# Substitutions in a minibinder against an mRNA interferase

The target is an mRNA interferase from Eubacteriales.

Target sequence: MKDERAFRRGEIYLADLGTRFGSEQGGIRPVLILQNNLGNIYCPTLIVAPLTTQTGKKPNQPTHYKLAGDGKAIRPSTVLLEQITTIDKRRVAKRLSRLGSSEMDRMKEHILMSLGIHIPEEVEAP

Starting binder sequence: QSFEERLREIRRLLMELLGSDGEEAPAIIRQIERRVDRFSAEELRRVARMIREVVEFGIKFNASELESLANRIEDLADARQ

Predicted structure:
């Protein structure tokens, strides 16, 4: 059944990630939607990265992307791009925030690095 | 009903609380308190930790109520130990 909410890439939602296993993020926490918007319309699932406030537990990793927070809905947090995962749309409830396009563009390299993908910088659109 | 199933119900109530406009908060908090009333000290401490992790994100809706709830749950856990 299609979820009537209009999920968009770059939105941050409060989600129930369930029982924590090991070093995986679990419990109630914000997640950032990374899925393309066609998938956001038609899939019963979302591809997301969890946020954490525990930025001092590990040294700065290239797969961690720091968010300054918006002063309203969330405090400064780190997006854990090494923990990209898929969740059912029913796990999310409240939309907390939306990142701007420039911030999503800056995050792109960290996403690709987390996935082991290298795209040469000299490639230019016609 | 396993503890993990009971914990999932607490998470559902917390998600409802965090998604509300605040007017329903007292009723949802009372539901949480009723559900945890029979938990062991260890189970209560796990619920309190879960609530505090949510508070750490600075989500403003009902933040003071959540902190108070976590404190009360920890006090109950201490009394049962």
């Amino acid at each position: 059944m299609k979820d009537e909410r209009a999920f968009r890439r770059g939105e941050i939602y409060l989600a129930d990630l369930g029982t924590r296993f090991g070093s995986e993020q679990g419990g109630i926490r914000p997640v950032l939607i990374l899925q393309n918007n066609l998938g956001n319309i038609y899939c019963p699932t979302l591809i997301v990265a969890p946020l954490t406030t525990q930025t001092g537990k590990k040294p700065n990793q290239p797969t961690h992307y720091k968010l300054a927070g918006d002063g309203k809905a969330i405090r400064p947090s780190t997006v854990l791009l090494e923990q990209i995962t898929t969740i059912d749309k029913r796990r999310v409830a409240k939309r907390l925030s939306r990142l701007g396009s420039s911030e999503m563009d800056r995050m792109k390299e960290h996403i690709l690095m987390s996935l082991g993908i290298h795209i040469p910088e000299e490639v230019e659109a016609p | 009903q396993s503890f993990e199933e009971r914990l999932r119900e607490i998470r559902r109530l917390l998600m409802e609380l965090l998604g509300s406009d605040g007017e329903e908060a007292p009723a949802i908090i009372r539901q949480i308190e009723r559900r945890v009333d029979r938990f062991s000290a260890e189970e209560l401490r796990r619920v309190a930790r879960m609530i505090r992790e949510v508070v750490e994100f600075g989500i403003k809706f009902n933040a003071s109520e959540l902190e108070s709830l976590a404190n009360r749950i920890e006090d109950l856990a201490d009394a049962r130990q």

All structures and binding changes described here are computed predictions, not experimental observations.

## 1. Phe61Asp

Phe61Asp is predicted to strengthen binding. The phenylalanine, in a binder loop, only grazes target Lys94, whereas aspartate forms a salt bridge with it. Pairing these charges probably explains the gain, which comes although binder Glu56 loses its hydrogen bond to target Thr53 in this model. The variant becomes the working design.

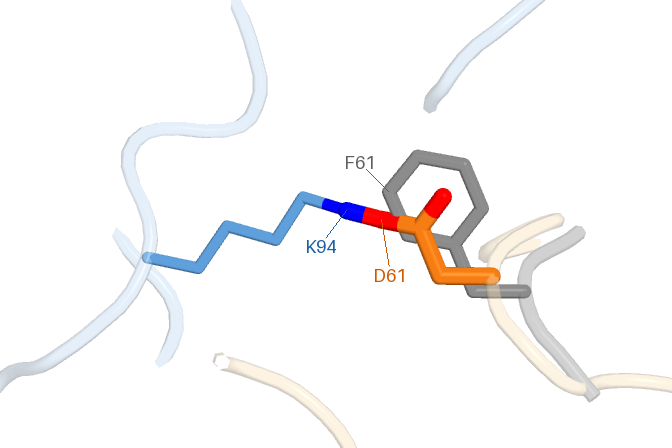
Phe61Asp beside target Lys94, with the old side chain in gray, the new one in orange and the target in blue. Throughout, dashed lines are the polar contacts of just the one model drawn; the text counts only contacts that most of the models share.

## 2. Phe57Ile and Asp61Glu

With Phe57Ile and Asp61Glu, the predicted effect is strongly negative, and the binder cannot be placed reliably. In the working design, Phe57 of helix 3 rests against target Arg29, Pro30, Leu51, Thr52 and Thr53, and shares a backbone hydrogen bond with target Arg75. Isoleucine may be too small to replace the ring, though the longer acid at position 61 could also contribute. Neither is kept.

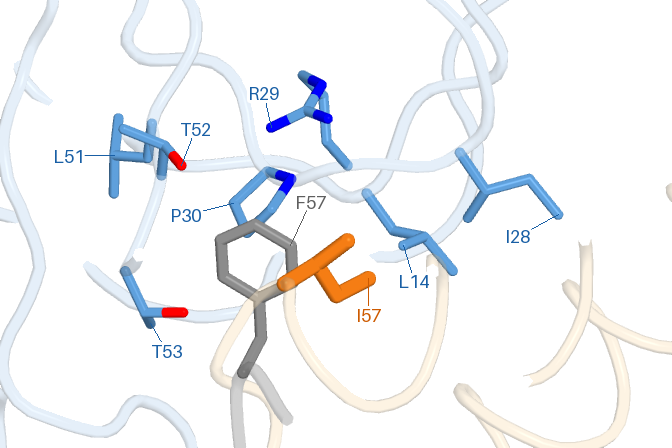
Phe57Ile among target Arg29, Pro30, Leu51, Thr52 and Thr53.

## 3. Ser2Thr and Val55Leu

The variant carrying Ser2Thr and Val55Leu is more likely to bind, by the model. Binder position 2 has no stable contact with the target in either form, and position 55 in helix 3 only brushes target Arg75 before and after. The contacts do not explain the gain. Both substitutions are carried forward.

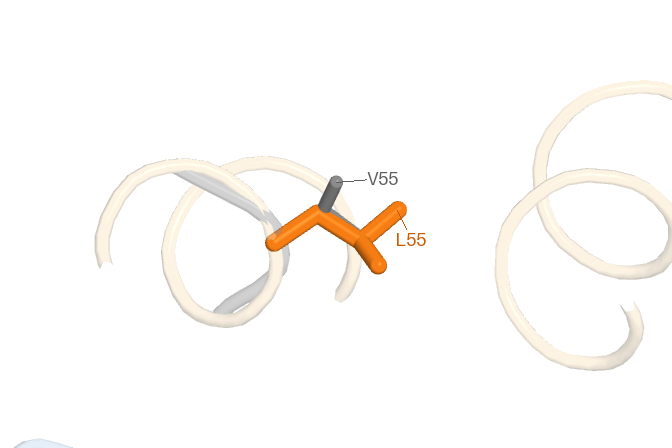
Val55Leu, with no target residue near enough to draw.

## 4. Arg11Tyr and Glu56Trp

Arg11Tyr with Glu56Trp is predicted to weaken binding greatly, leaving no dependable model of the complex. Binder Arg11, in helix 1, normally forms a salt bridge with target Asp16 and lies against Gly18 and Ile28, while binder Glu56 hydrogen-bonds to target Thr53. Tyrosine lacks the positive charge and tryptophan adds considerable bulk, so either could be responsible. Both are dropped.

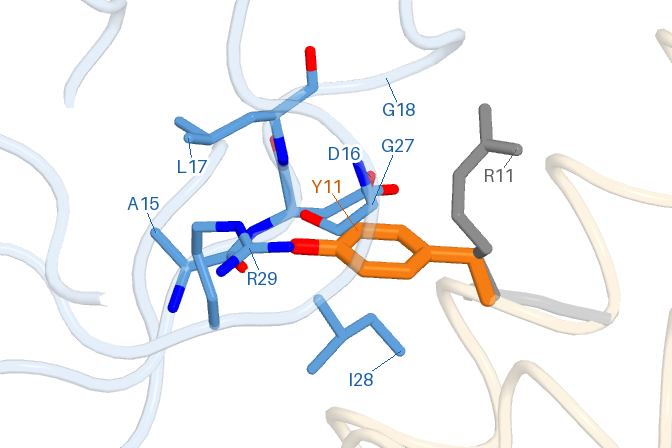
Arg11Tyr, overlaid on the earlier design's pose, near target Asp16, Gly18 and Ile28.

## 5. Glu56Asp

Glu56Asp leaves predicted binding about the same. The shorter acid in helix 3 gives up the hydrogen bond to target Thr53 and only skims that residue and Arg75. Binder Met15 also loses contact with target Val92. Neither interaction seems essential, and the working design keeps Glu56.

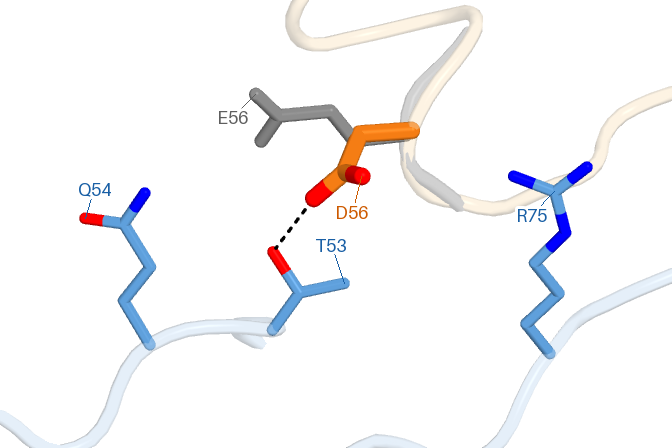
Glu56Asp beside target Thr53, Gln54 and Arg75.

## 6. Gly58Gln

The modelled interface deteriorates sharply with Gly58Gln. The glycine, in the loop after helix 3, lightly contacts target Lys72, Ala73 and Arg75. Glutamine settles against Arg75, but binder Ile59 loses its packing against target Leu96, as does binder Asp61 against target Lys94. The loop may need glycine's small size or backbone freedom to position its neighbours. Gly58 stays.

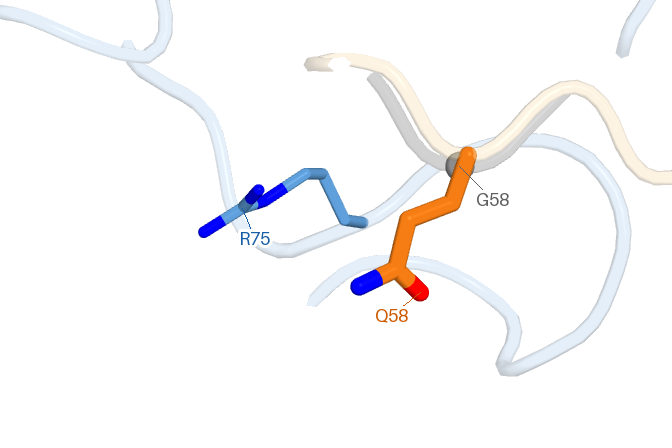
Gly58Gln next to target Arg75.

## 7. Ile28Val, Leu44Thr and Glu56Asp

The predicted effect of the binder substitutions Ile28Val, Leu44Thr and Glu56Asp is roughly neutral. Positions 28 in helix 2 and 44 in helix 3 make no lasting target contact before or after. Asp56 again lacks the hydrogen bond to target Thr53, and binder Met15 again parts from target Val92. None of the three is adopted.

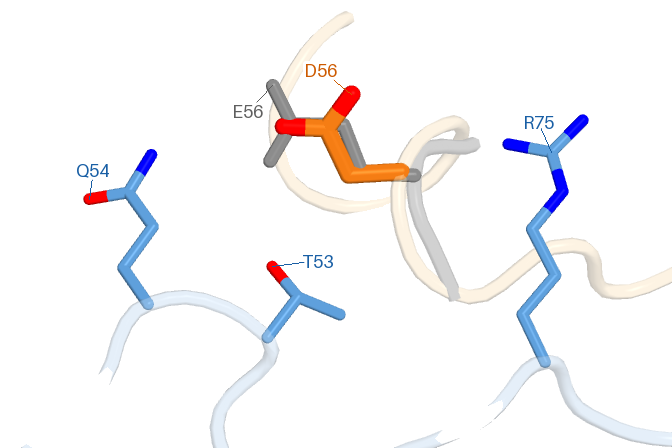
Glu56Asp with target Thr53, Gln54 and Arg75.

## 8. Leu7Ser, Arg46Glu and Met50Val

With Leu7Ser, Arg46Glu and Met50Val, the modelled interface improves. Val50 in helix 3 sits against target Ile28, where methionine made no stable contact. Ser7 in helix 1 just reaches target Thr19, and position 46 stays out of the interface. Elsewhere, binder Glu53 gains a salt bridge with target Arg29, while binder Glu4 loses a hydrogen bond to target Thr19 and binder Met15 loses contact with target Val92.

The added hydrophobic contact and charge pair plausibly outweigh the losses, but no single substitution can be credited. All three enter the working design.

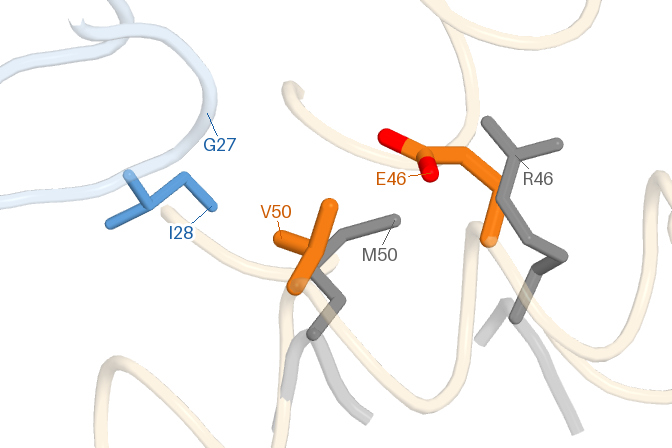
Met50Val and Arg46Glu, with target Gly27 and Ile28.

## 9. Leu18Phe and Glu56Val

Combining Leu18Phe and Glu56Val makes the design far less likely to bind, by the model. In helix 1, Phe18 keeps leucine's contact with target Leu14 and also reaches target Ile28. Val56 trades the hydrogen bond to target Thr53 for a backbone one to target Arg75. Binder Val54 and Lys60 gain contacts, but binder Arg11 and Leu14 both come away from target Ile28, and Arg11 from target Gly18 too. The larger ring may displace helix 1, although the valine's share is unknown. The pair is discarded.

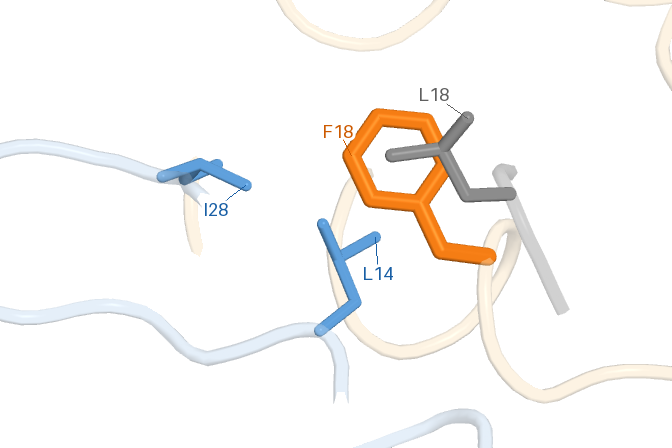
Leu18Phe near target Leu14 and Ile28.

## 10. Asp61Phe

Asp61Phe, a return to the starting residue, is predicted to weaken binding. The salt bridge with target Lys94 gives way to a glancing contact. This mirrors variant 1 and supports the inference that the charge pair matters, so Asp61 remains.

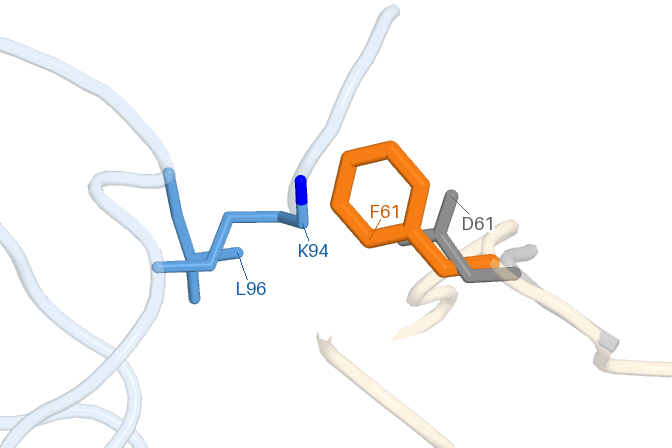
Asp61Phe beside target Lys94 and Leu96.

## 11. Glu56Asp and Arg80Lys

Glu56Asp with Arg80Lys is about as likely to bind as the working design, by the model. Position 80 in helix 4 has no persistent target contact with either residue. Asp56 replaces the hydrogen bond to target Thr53 with faint contacts to Thr53, Gln54 and Arg75, again suggesting that the bond contributes little. Neither change is retained.

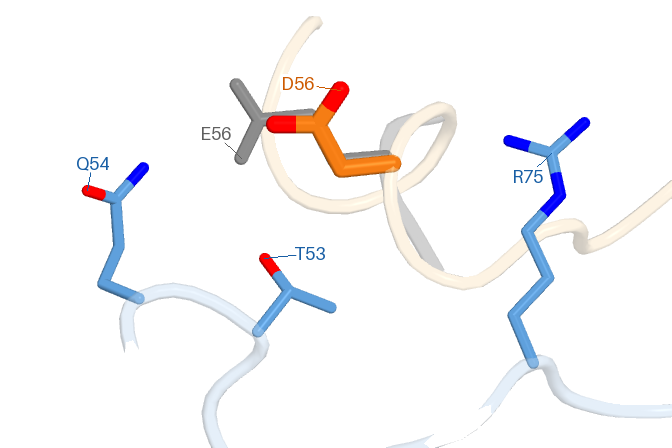
Glu56Asp near target Thr53, Gln54 and Arg75.

## 12. Arg11Gln and Gly58Glu

For Arg11Gln with Gly58Glu, the predicted effect is strongly negative, and no reliable bound arrangement emerges. Neutral glutamine cannot reproduce the salt bridge from Arg11 to target Asp16, and glutamate adds a side chain where variant 6 suggests one is poorly tolerated. The effects cannot be separated here, and both substitutions are set aside.

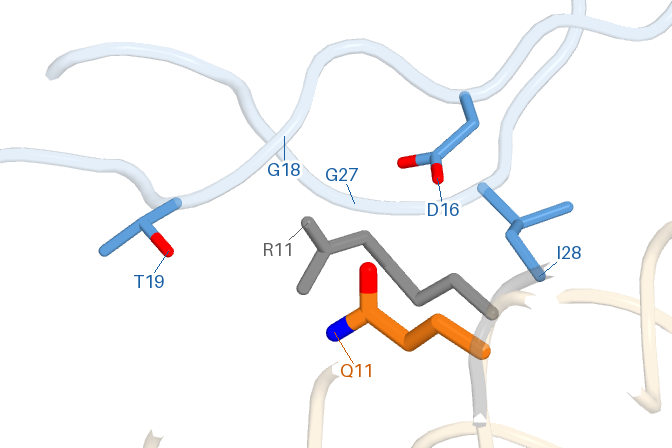
Arg11Gln with target Asp16, Gly18, Thr19, Gly27 and Ile28.

## 13. Leu55Tyr and Lys60Trp

Leu55Tyr and Lys60Trp together are predicted to weaken binding substantially. Position 55 still only grazes target Arg75. Loop residue 60, which as lysine brushes target Lys72, now lies against target Leu14 and Leu96. Binder Gly58 and Ile59 gain backbone hydrogen bonds to target Arg75 and Ala73, respectively.

However, binder Asp61 loses its salt bridge with target Lys94, and binder Val50 leaves target Ile28. Tryptophan may draw the loop toward the hydrophobic patch at the expense of more useful contacts, though it is not tested alone. The working design is unchanged.

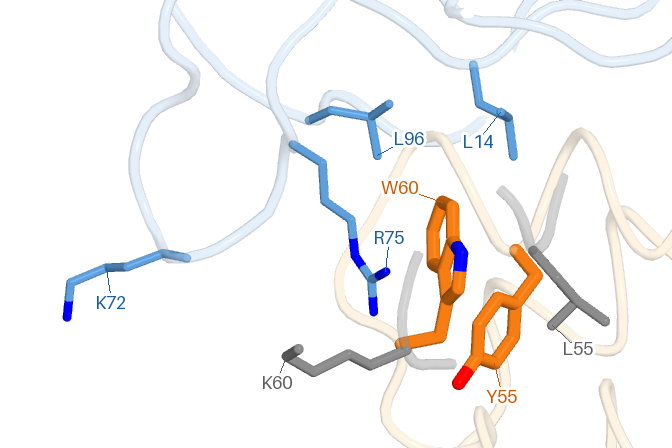
Lys60Trp and Leu55Tyr, with target Leu14, Lys72, Arg75 and Leu96.

## 14. Arg12Gln and Ala25Val

The modelled interface holds about steady with Arg12Gln and Ala25Val. Neither position 12 in helix 1 nor position 25 in helix 2 engages the target consistently, before or after, which fits the neutral result. They are not carried forward.

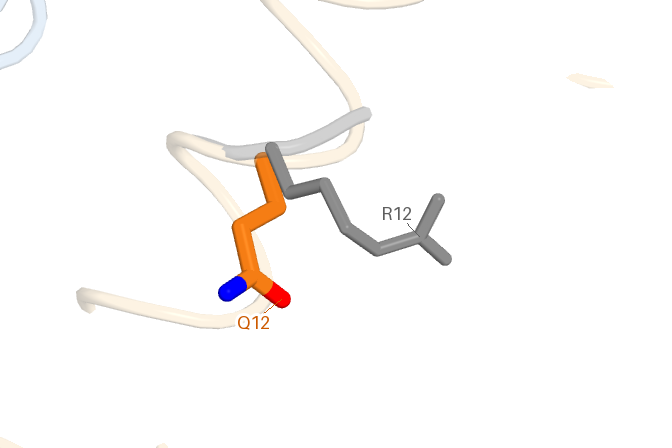
Arg12Gln, with no target residue within drawing range.

## 15. Leu18Glu, Phe57Tyr and Asp61Asn

A variant with Leu18Glu, Phe57Tyr and Asp61Asn is much less likely to bind, by the model, and its position on the target is uncertain. Glutamate puts a charge where binder Leu18 meets hydrophobic target Leu14. Tyrosine adds a hydroxyl to a closely surrounded ring, and asparagine removes the charge that pairs with target Lys94. Any of these could do harm, and none is kept.

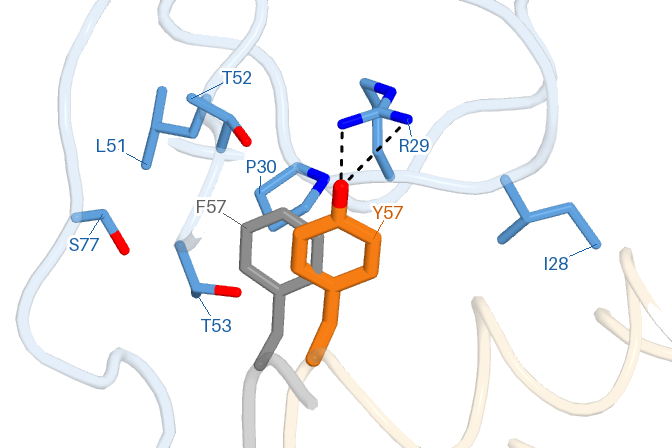
Phe57Tyr among target Arg29, Pro30, Leu51, Thr52, Thr53 and Ser77.

## 16. Gly58Glu

On its own, Gly58Glu has a strongly negative predicted effect. The glutamate forms a salt bridge with target Arg75, and binder Glu56 gains a backbone hydrogen bond to the same residue. Yet the backbone pairing between binder Phe57 and Arg75 is lost. As with glutamine, a side chain here appears to disturb the local geometry more than its new contacts repay. The glycine is retained.

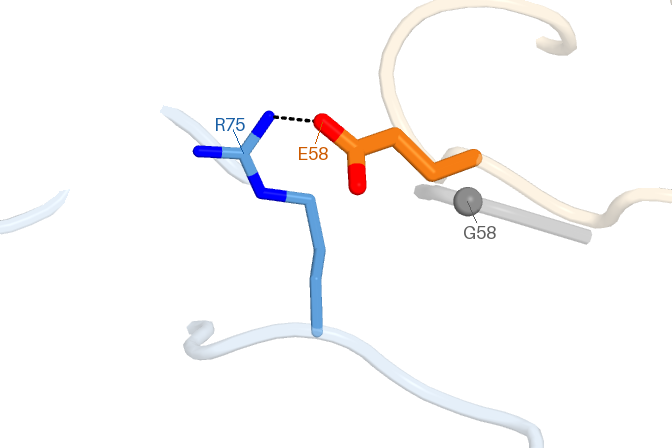
Gly58Glu beside target Arg75.

## 17. Val50His

Val50His is predicted to leave binding essentially unchanged. Histidine keeps the contact with target Ile28, hydrogen-bonds to its backbone and reaches target Gly27, while binder Glu4 gains contact with target Thr19. The cost of taking a polar ring out of water may offset these additions. Val50 stays.

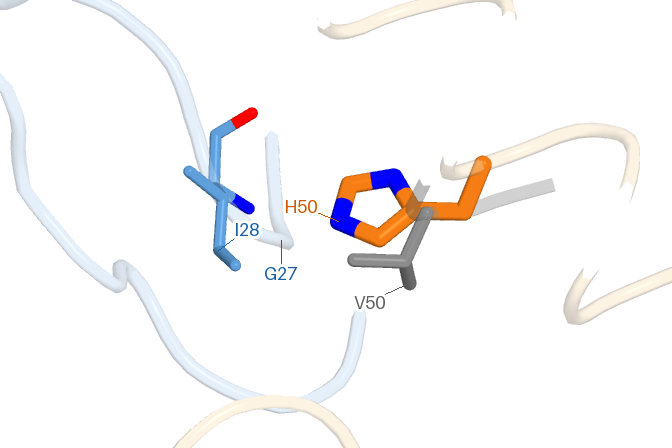
Val50His next to target Gly27 and Ile28.

## The resulting design

The best design is variant 8, which carries Ser2Thr, Leu7Ser, Arg46Glu, Met50Val, Val55Leu and Phe61Asp. By the model, it is far more likely to bind than the starting binder, and its interface is predicted with confidence.

Final binder sequence: QTFEERSREIRRLLMELLGSDGEEAPAIIRQIERRVDRFSAEELREVARVIREVLEFGIKDNASELESLANRIEDLADARQ

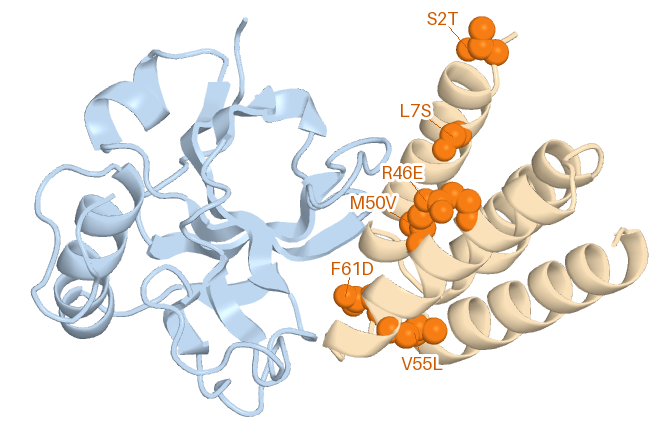
The whole final complex, with the target in pale blue, the binder in pale orange and side chains that differ from the start as orange spheres.

## What the target wants from a binder

The predictions favor a hydrophobic face built from helices 1 and 3. Binder Leu14, Met15, Val50 and Val54 gather around target Ile28, while binder Met15 and Leu18 cover target Leu14. Histidine is also tolerated at position 50. Binder Phe57 lies between target Arg29, Pro30, Leu51 to Thr53 and Ser77, with its backbone bonded to target Arg75, and glycine is favored directly after it.

Around this face, the model favors complementary charges. Binder Asp61 opposite target Lys94 has the most direct support. Binder Arg11 pairs with target Asp16, and binder Glu53 with target Arg20 and Arg29. Either acid serves at binder position 56.

The predictions argue against glutamine or glutamate at binder position 58 and phenylalanine at 61. Replacing Arg11, Leu18 or Phe57, or placing large aromatics at 55, 56 or 60, also looks risky, though that evidence comes only from combined substitutions. In these models, extra contacts are a poor bargain when they unsettle the packing around target Ile28 or the binder's stretch from Phe57 to Asp61.